Mutating a nanobody against a bacterial DUF1428 protein

The nanobody covers a surface of a bacterial DUF1428 domain-containing protein where helices, strands and a loop meet. Hydrophobic side chains lie there beside hydroxyl groups, acidic residues and exposed backbone.

Target sequence: MVIVDITVVPVSTERKAAYLDFSKRMAEVYRDHGAISVVDYWQSSDAADQGDFHADGASYESGELKSIAELAGTNAEESVVVTVTTWPSREARDRGTAAVTSDPRVLETLDEDPVFDGGRVIGDSFEIAMSVQQEE

Starting nanobody: QLQLVESGGGLVQAGGSMRLSCAASGFDEIIVMGWHRQAPGKQRELVAKIADDDTYYDDSVKGRFTISRDNTKNTVYLQMNSLKVEDTAVYYCAALGLWSPYGTTYWGQGTQVTVSS

Backbone model:
């Protein structure tokens, strides 16, 4: 059963290039330890308009519409990053994530200034319930 | 809530010894802990780090400093012997916490170590 880990974290918008450089290096470690894929989704610059996800002409009370930024707790200088990590099975995920913790490429990052606050990550594991692709 | 709390700093004479401690709380998993230091007017530099049984030391402290970790208390120690005036700095505890998919480094507030001649 394929397992998908989805995480959401605030990242300083001005640090986008540094985050993506770090994320790319760490994604290679995950791939080497059995992840099928790692994909970062950076919040679109237009994502502040919640009306796009709701009926035209509707009016809403303050706080009635939830946003990903609100759920992630970002401020005006931050963007939301969603990371999707795909594993071939729960067993592969559990072994792979454990192996990452002893990989020298990960251990070496202690010296680096952090590009985000890991304590603000929220996430969970998911099973694929439905998938439709263009070549179907 | 994630916290790193350093203790043990202060004033010591050259040739003396001092032990720094850093207690971590609020972490699900810490895969590396270590110490950095910053002397006045200089960049922060790695002093020592420990991951499981593996240790690393900067050449300037090798043979004089010893890092150790008590996993039962999630605490790291830096035993500093044969201290030199050049060791005067603010010492920062660091911890690499693991969250899926990436880990990030957290810093303590720092503790002053002053070595007098």
């Amino acid at each position: 059963m394929v397992i998908v880990d989805i995480t959401v974290v605030p990242v300083s918008t001005e640090r986008k290039a540094a985050y993506l450089d770090f994320s790319k290096r760490m994604a290679e470690v995950y791939r080497d330890h059995g992840a099928i894929s790692v994909v970062d989704y950076w919040q679109s610059s237009d994502a502040a308009d919640q009306g796009d996800f709701h009926a035209d002409g509707a009016s809403y009370e303050s706080g009635e519409l939830k946003s990903i930024a609100e759920l992630a707790g970002t401020n005006a200088e931050e963007s939301v990053v969603v990371t999707v990590t795909t594993w071939p099975s729960r067993e592969a995920r559990d072994r792979g994530t454990a192996a990452v913790t002893s990989d020298p490429r990960v251990l070496e990052t202690l010296d680096e200034d952090p590009v985000f606050d890991g304590g603000r990550v929220i996430g969970d594991s998911f099973e694929i319930a439905m998938s439709v692709q263009q070549e179907e | 809530q994630l916290q790193l709390v350093e203790s043990g700093g202060g004033l010591v004479q050259a040739g003396g010894s001092m032990r720094l401690s850093c207690a971590a709380s609020g972490f699900d998993e810490i895969i590396v802990m270590g110490w950095h230091r910053q002397a006045p007017g200089k960049q922060r530099e790695l002093v020592a780090k420990i991951a499981d049984d593996d240790t690393y030391y900067d050449d300037s402290v090798k043979g004089r400093f010893t890092i150790s970790r008590d996993n039962t208390k999630n605490t790291v120690y830096l035993q500093m012997n044969s201290l030199k005036v050049e060791d005067t700095a603010v010492y920062y505890c660091a911890a690499l916490g693991l969250w899926s998919p990436y880990g990030t480094t957290y810093w303590g507030q720092g503790t002053q170590v002053t070595v007098s001649s």

All structures here are modeled, and every verdict on binding is a prediction drawn from them, not a measurement. Numbering is sequential along each chain and follows no antibody scheme. Target residues are always marked as such, and all others belong to the nanobody. Each mutant is made from the running best, initially the starting nanobody, and compared with it.

1. In CDR3, L98 rests on target T101, P101 on target T7 and T83, and T104 on target F116. P101 and T104 also hydrogen-bond to target Y30 and G118, respectively. What does L98I+P101V+T104Y do? Result: The mutant scores below the running best. Its placement is uncertain, so no new contacts can be assigned and no single mutation blamed.

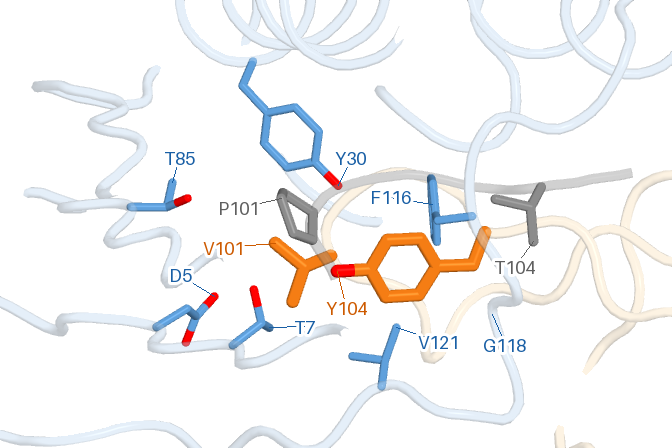
P101V and T104Y near target T7, Y30, F116 and G118, with old side chains gray, new ones orange and target residues blue. Here and below, any dashes link polar atoms that lie close in one sampled model; a bond that most other predictions lack is treated as absent in the text.

2. A95 grazes target L110, L96 lies against target V106, and T105 hydrogen-bonds to the backbone of target T109 and L110. How does A95G+L96K+T105G fare? Result: Computed binding goes down sharply, and no reliable pose emerges. A charge beside a hydrophobic patch may be costly, and the glycines may loosen CDR3.

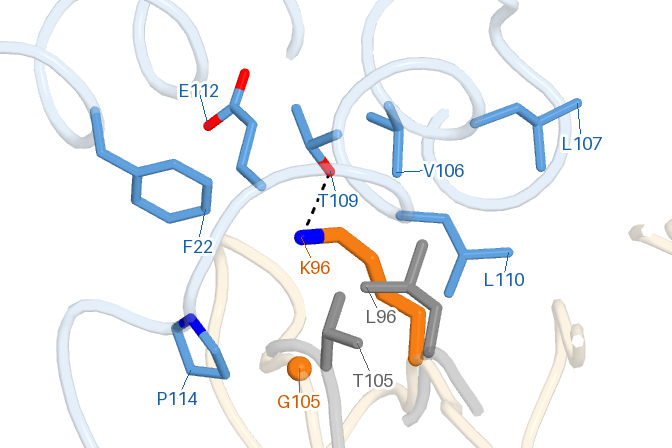
L96K and T105G beside target V106, T109 and L110.

3. L96 contacts target V106, while Y106 hydrogen-bonds to target D117 and the backbone of target G118 and G119. What follows from L96V+Y106W? Result: Predicted affinity decreases greatly. The new contacts are unresolved, but valine's shorter reach or tryptophan's bulk could be responsible.

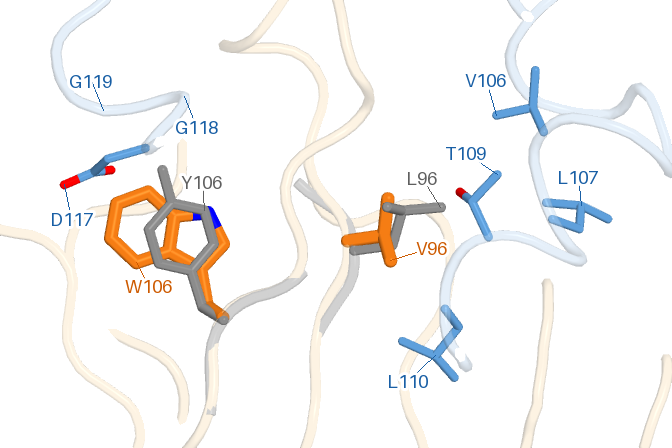
Y106W and L96V, laid onto the earlier design's pose, near target V106, D117 and G118.

4. G34 in CDR1 brushes target L110, W99 covers target G118 and G119, and G103 just reaches target F22. What happens with G34A+W99M+G103K? Result: This mutant scores far below the running best and cannot be placed reliably. Losing a flat ring that suits the exposed glycine backbone is one possible cause.

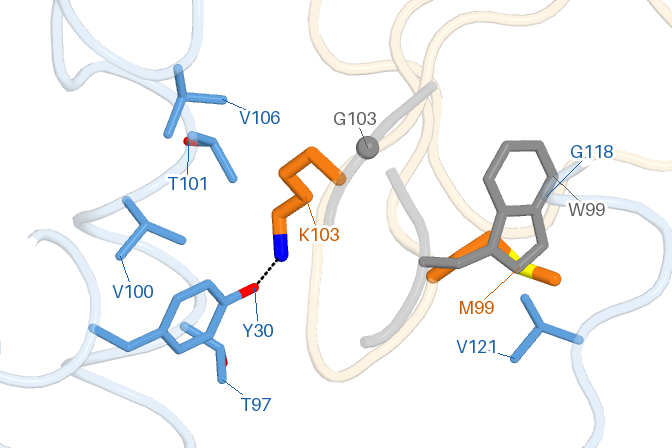
G103K and W99M with target Y30, V100, V106, G118 and V121.

5. P101 sits against target T7 and T83, T105 bonds to the backbone of target T109 and L110, and Y106 bonds to target D117. Where does P101V+T105Q+Y106K land? Result: Computed binding goes down. Lysine might seem a natural partner for the aspartate, but the pose is too uncertain to show whether they pair.

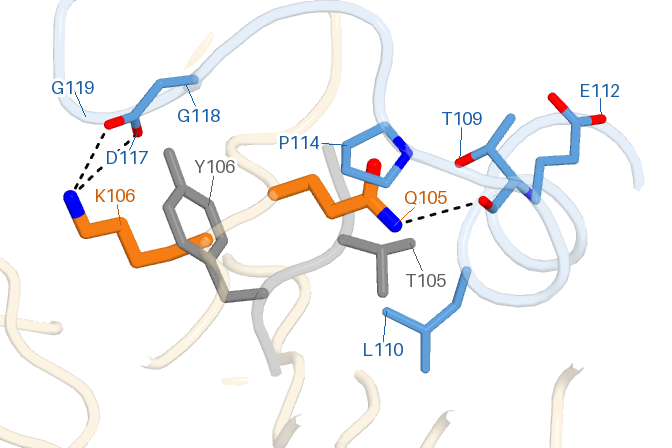
T105Q and Y106K near target T109, L110 and D117.

6. G34 lightly touches target L110, and Y106 hydrogen-bonds along target D117 to G119. What is the effect of G34F+Y106S? Result: Predicted affinity decreases steeply, with no dependable pose. Phenylalanine may not fit where glycine sat, and serine may be too short to reach the target loop.

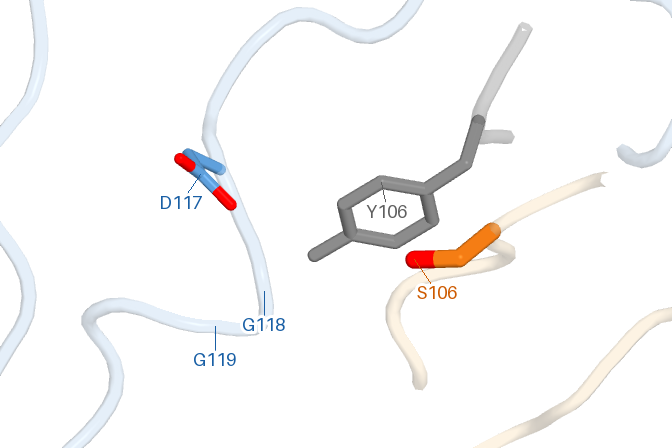
Y106S beside target D117, G118 and G119.

7. P101 meets target T7 and T83, while T105 and Y106 bond to the target around L110 and D117. How does P101V+T105V+Y106K compare? Result: It scores far below the running best, again without a settled pose. It differs from mutant 5 only in having valine instead of glutamine at 105. The larger drop suggests that, in this setting, a polar side chain better suits the nearby target backbone.

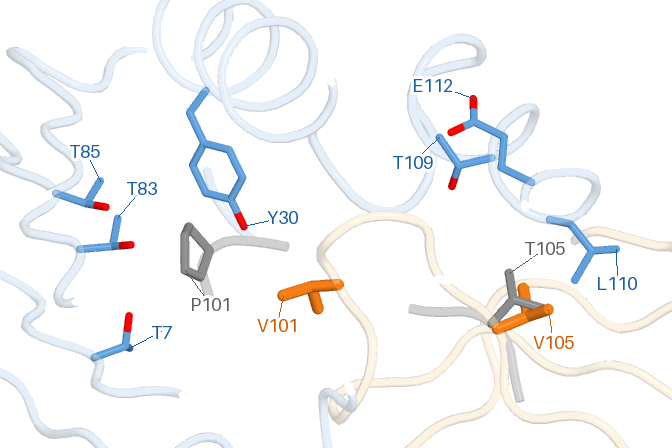
P101V and T105V, laid onto the earlier design's pose, with target T7, Y30, T109 and L110.

8. G34 skims target L110, and T105 both leans on that residue and bonds to its backbone. What does G34Y+T105N bring? Result: Computed binding goes down by a wide margin. No trustworthy contacts explain this. Tyrosine may crowd position 34, although asparagine could also be a poor geometric match at 105.

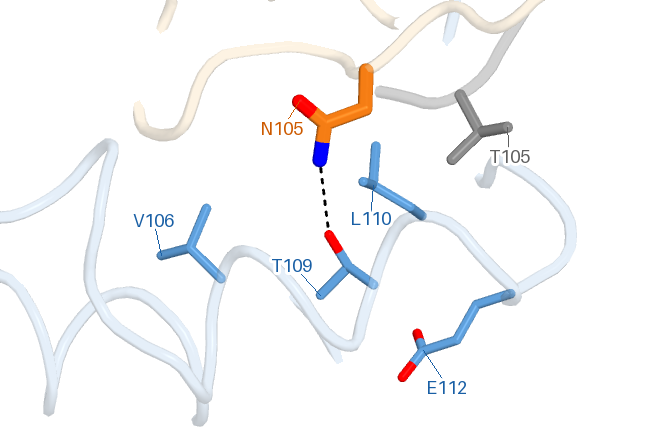
T105N near target V106, T109, L110 and E112.

9. I31 in CDR1 touches target T101 and L107, while T104 lies on target F116 and bonds to the backbone of target G118. What comes of I31N+T104H? Result: Predicted affinity decreases, and the pose is uncertain. Asparagine may give up hydrophobic contact, and histidine, like tyrosine in mutant 1, may be too bulky at 104.

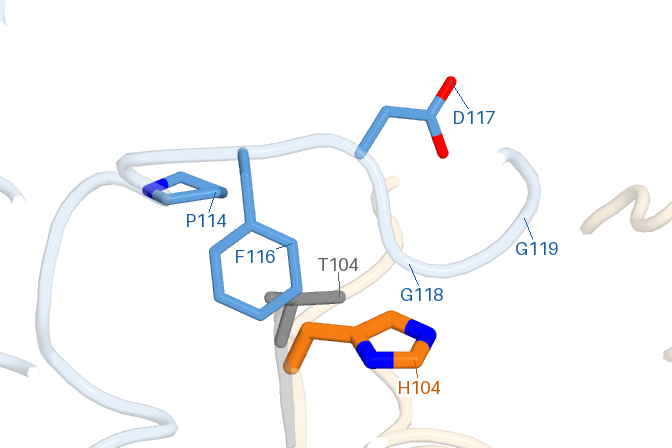
T104H beside target P114, F116 and G118.

10. G34 has only a glancing contact with target L110. Y102 nestles among target F22, S23, M26 and F116, hydrogen-bonding to the serine. How does G34I+Y102L perform? Result: The mutant scores far below the running best and has no clear placement. Leucine cannot make a side-chain hydrogen bond, and isoleucine adds bulk at 34, so either may contribute.

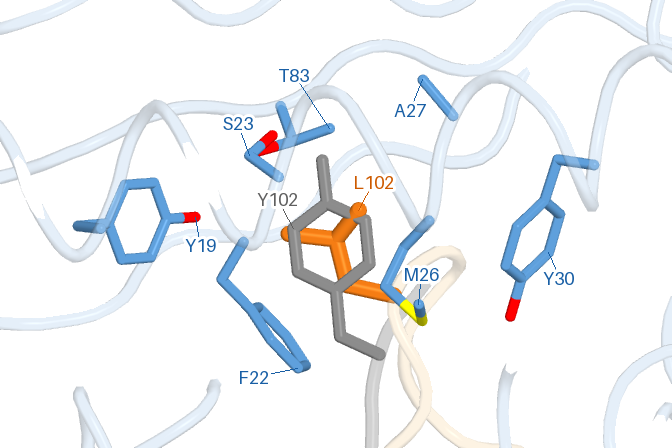
Y102L among target F22, S23 and M26.

11. Y102 lies along the target helix bearing F22, S23 and M26, and T104 contacts target F116 and G118. What does Y102R+T104A do? Result: Computed binding goes down heavily. With no credible pose, contacts cannot explain the loss, and the verdict applies only to the pair together.

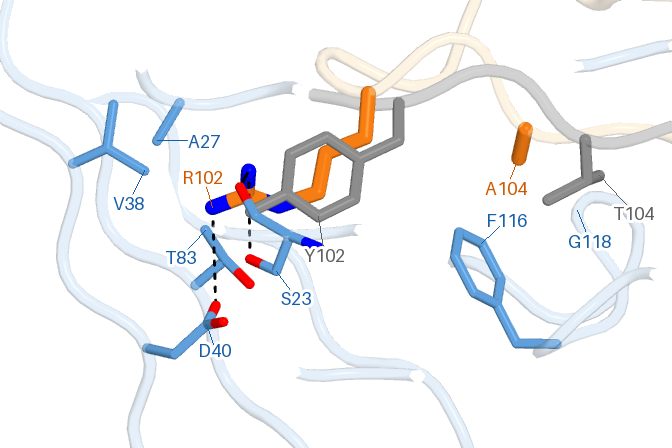
Y102R and T104A with target S23, D40, T83 and F116.

12. K49 in CDR2 rests on target L110. P101 touches target T7 and T83, and its backbone bonds to target Y30. What happens with K49I+P101M? Result: Predicted affinity decreases greatly, leaving the pose in doubt. Methionine may be too long for its site, or losing a positive charge may hurt near the target's acidic residues.

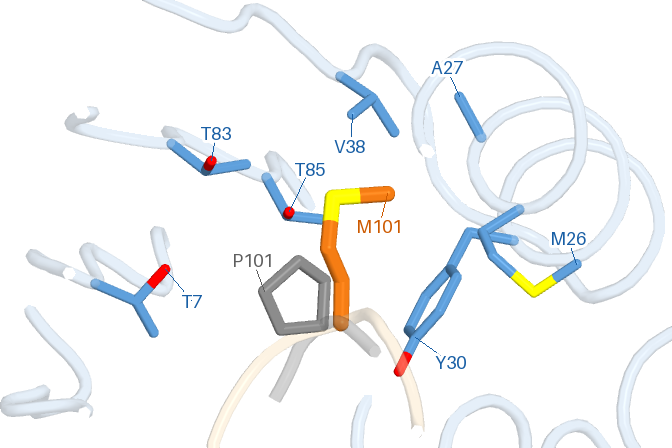
P101M near target T7, M26, Y30 and T83.

13. D28 in CDR1 has no consistent target contact, Y102 sits among target F22, S23, M26 and F116, and G103 grazes target F22. Where does D28A+Y102R+G103I land? Result: It scores above the running best and replaces it, so all three mutations carry forward. R102 lies against target T7, T83, F116 and V121 and hydrogen-bonds to target Y19 and T83. I103 meets target V106, while A28 still has no steady partner. Elsewhere, L2 reaches target G119, and W99 gains contact with target V121 and a bond to the backbone of target G118. I31, L98 and P101 lose touch with target L107, T101 and T83, respectively. Y102R also appeared in mutant 11, so its value may depend on its neighbors. Isoleucine perhaps anchors the loop so that arginine can reach its hydroxyl partners, but no mutation is tested alone.

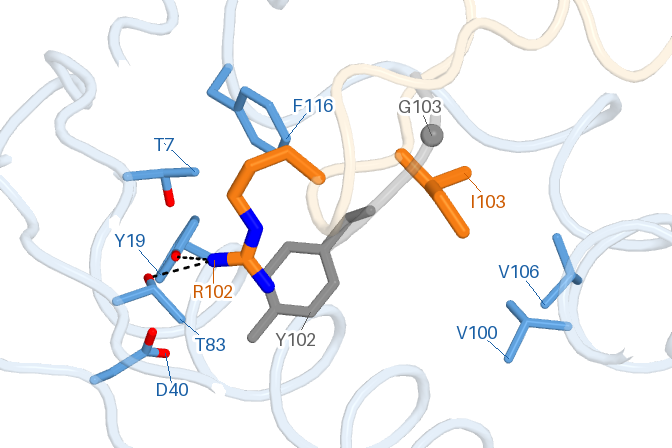
Y102R and G103I with target T7, Y19, T83, V106 and F116.

14. L96 lies against target V106, and S100 brushes target T7, R93 and T97. What follows from L96W+S100H? Result: Computed binding goes down sharply relative to mutant 13, which remains the running best. No reliable pose is found, but two larger rings could overfill this part of the interface.

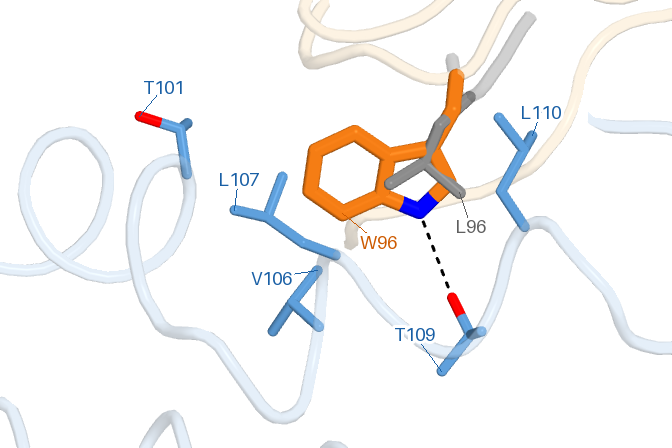
L96W beside target V106, L107 and L110.

15. P101 now touches target D5 and Y30. Y106 lies on target D117 and G118, bonding to the aspartate and to the backbone of target G118 and G119. How does P101V+Y106N fare? Result: Predicted affinity increases, and this mutant becomes the running best. V101 keeps the contact with target D5 and its backbone bond to target Y30, while N106 keeps the bond to target D117. Elsewhere, H36 bonds to the backbone of target L110, K49 forms a salt bridge with target D111, and L96 reaches target L107. T105 loses its bond to target T109, and W107 leaves target D111. The compact amide may preserve a useful bond while letting the nanobody settle differently. P101V also occurred in three lower-scoring mutants, so its own contribution is unclear.

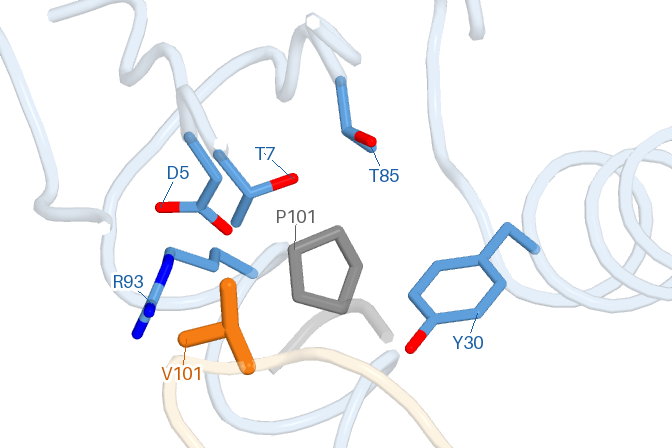
P101V near target D5, T7 and Y30.

16. V32 in CDR1 contacts target L107 and L110, and T104 rests on target F116 and G118. What is the effect of V32G+T104A? Result: Computed binding goes up over mutant 15, and both mutations are kept. G32 only skims target L110, A104 stays on target F116, and I31 regains target L107. The salt bridge from R44 to target D113 disappears, as does the contact of S100 with target V121. These contacts do not readily explain the gain, though smaller side chains may let the loops fit more comfortably.

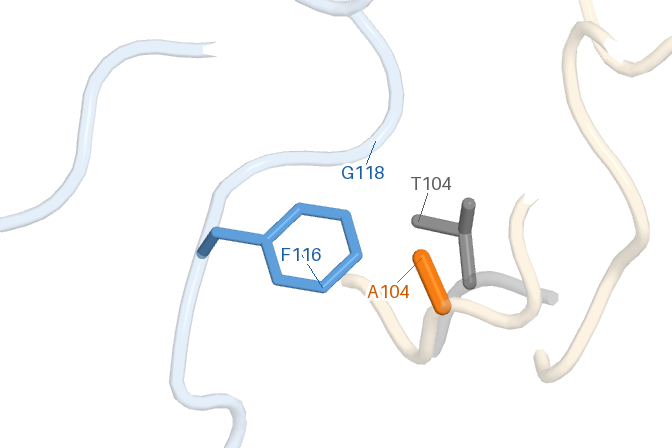
T104A beside target F116 and G118.

The overall best is mutant 16, which carries D28A+V32G+P101V+Y102R+G103I+T104A+Y106N. Its predicted affinity is far above that of the starting nanobody, and its interface is modeled with confidence.

Final nanobody: QLQLVESGGGLVQAGGSMRLSCAASGFAEIIGMGWHRQAPGKQRELVAKIADDDTYYDDSVKGRFTISRDNTKNTVYLQMNSLKVEDTAVYYCAALGLWSVRIATNWGQGTQVTVSS

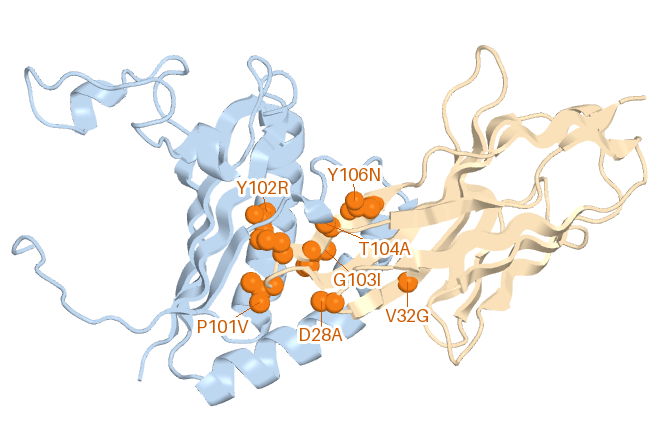
The whole final complex, with the target pale blue, the nanobody pale orange and side chains that differ from the start as orange spheres.

The predictions favor an interface carried mainly by CDR3, although every preference is inferred from combined mutations. An aromatic W99 covers target G118 and V121 and bonds to their backbone, and the backbone of V101 bonds to target Y30. A long hydrogen-bond donor, R102, reaches target Y19 and T83, accompanied by a hydrophobic I103 among target M26, Y30, V100 and V106. A small residue at 104 fits against target F116, and a compact amide at 106 bonds to target D117 and G118.

Around target L107 to D111, the predictions favor aliphatic side chains at 31 and 96, hydrogen bonding from H36 and a positive charge at 49. Framework residues L2 and W107 add contacts near target G119 and P114, respectively. Changes to avoid, since they appear only in lower-scoring mutants, include enlarging G34, replacing L96, W99 or T105, putting a ring at 104, and placing lysine, serine or tryptophan at 106.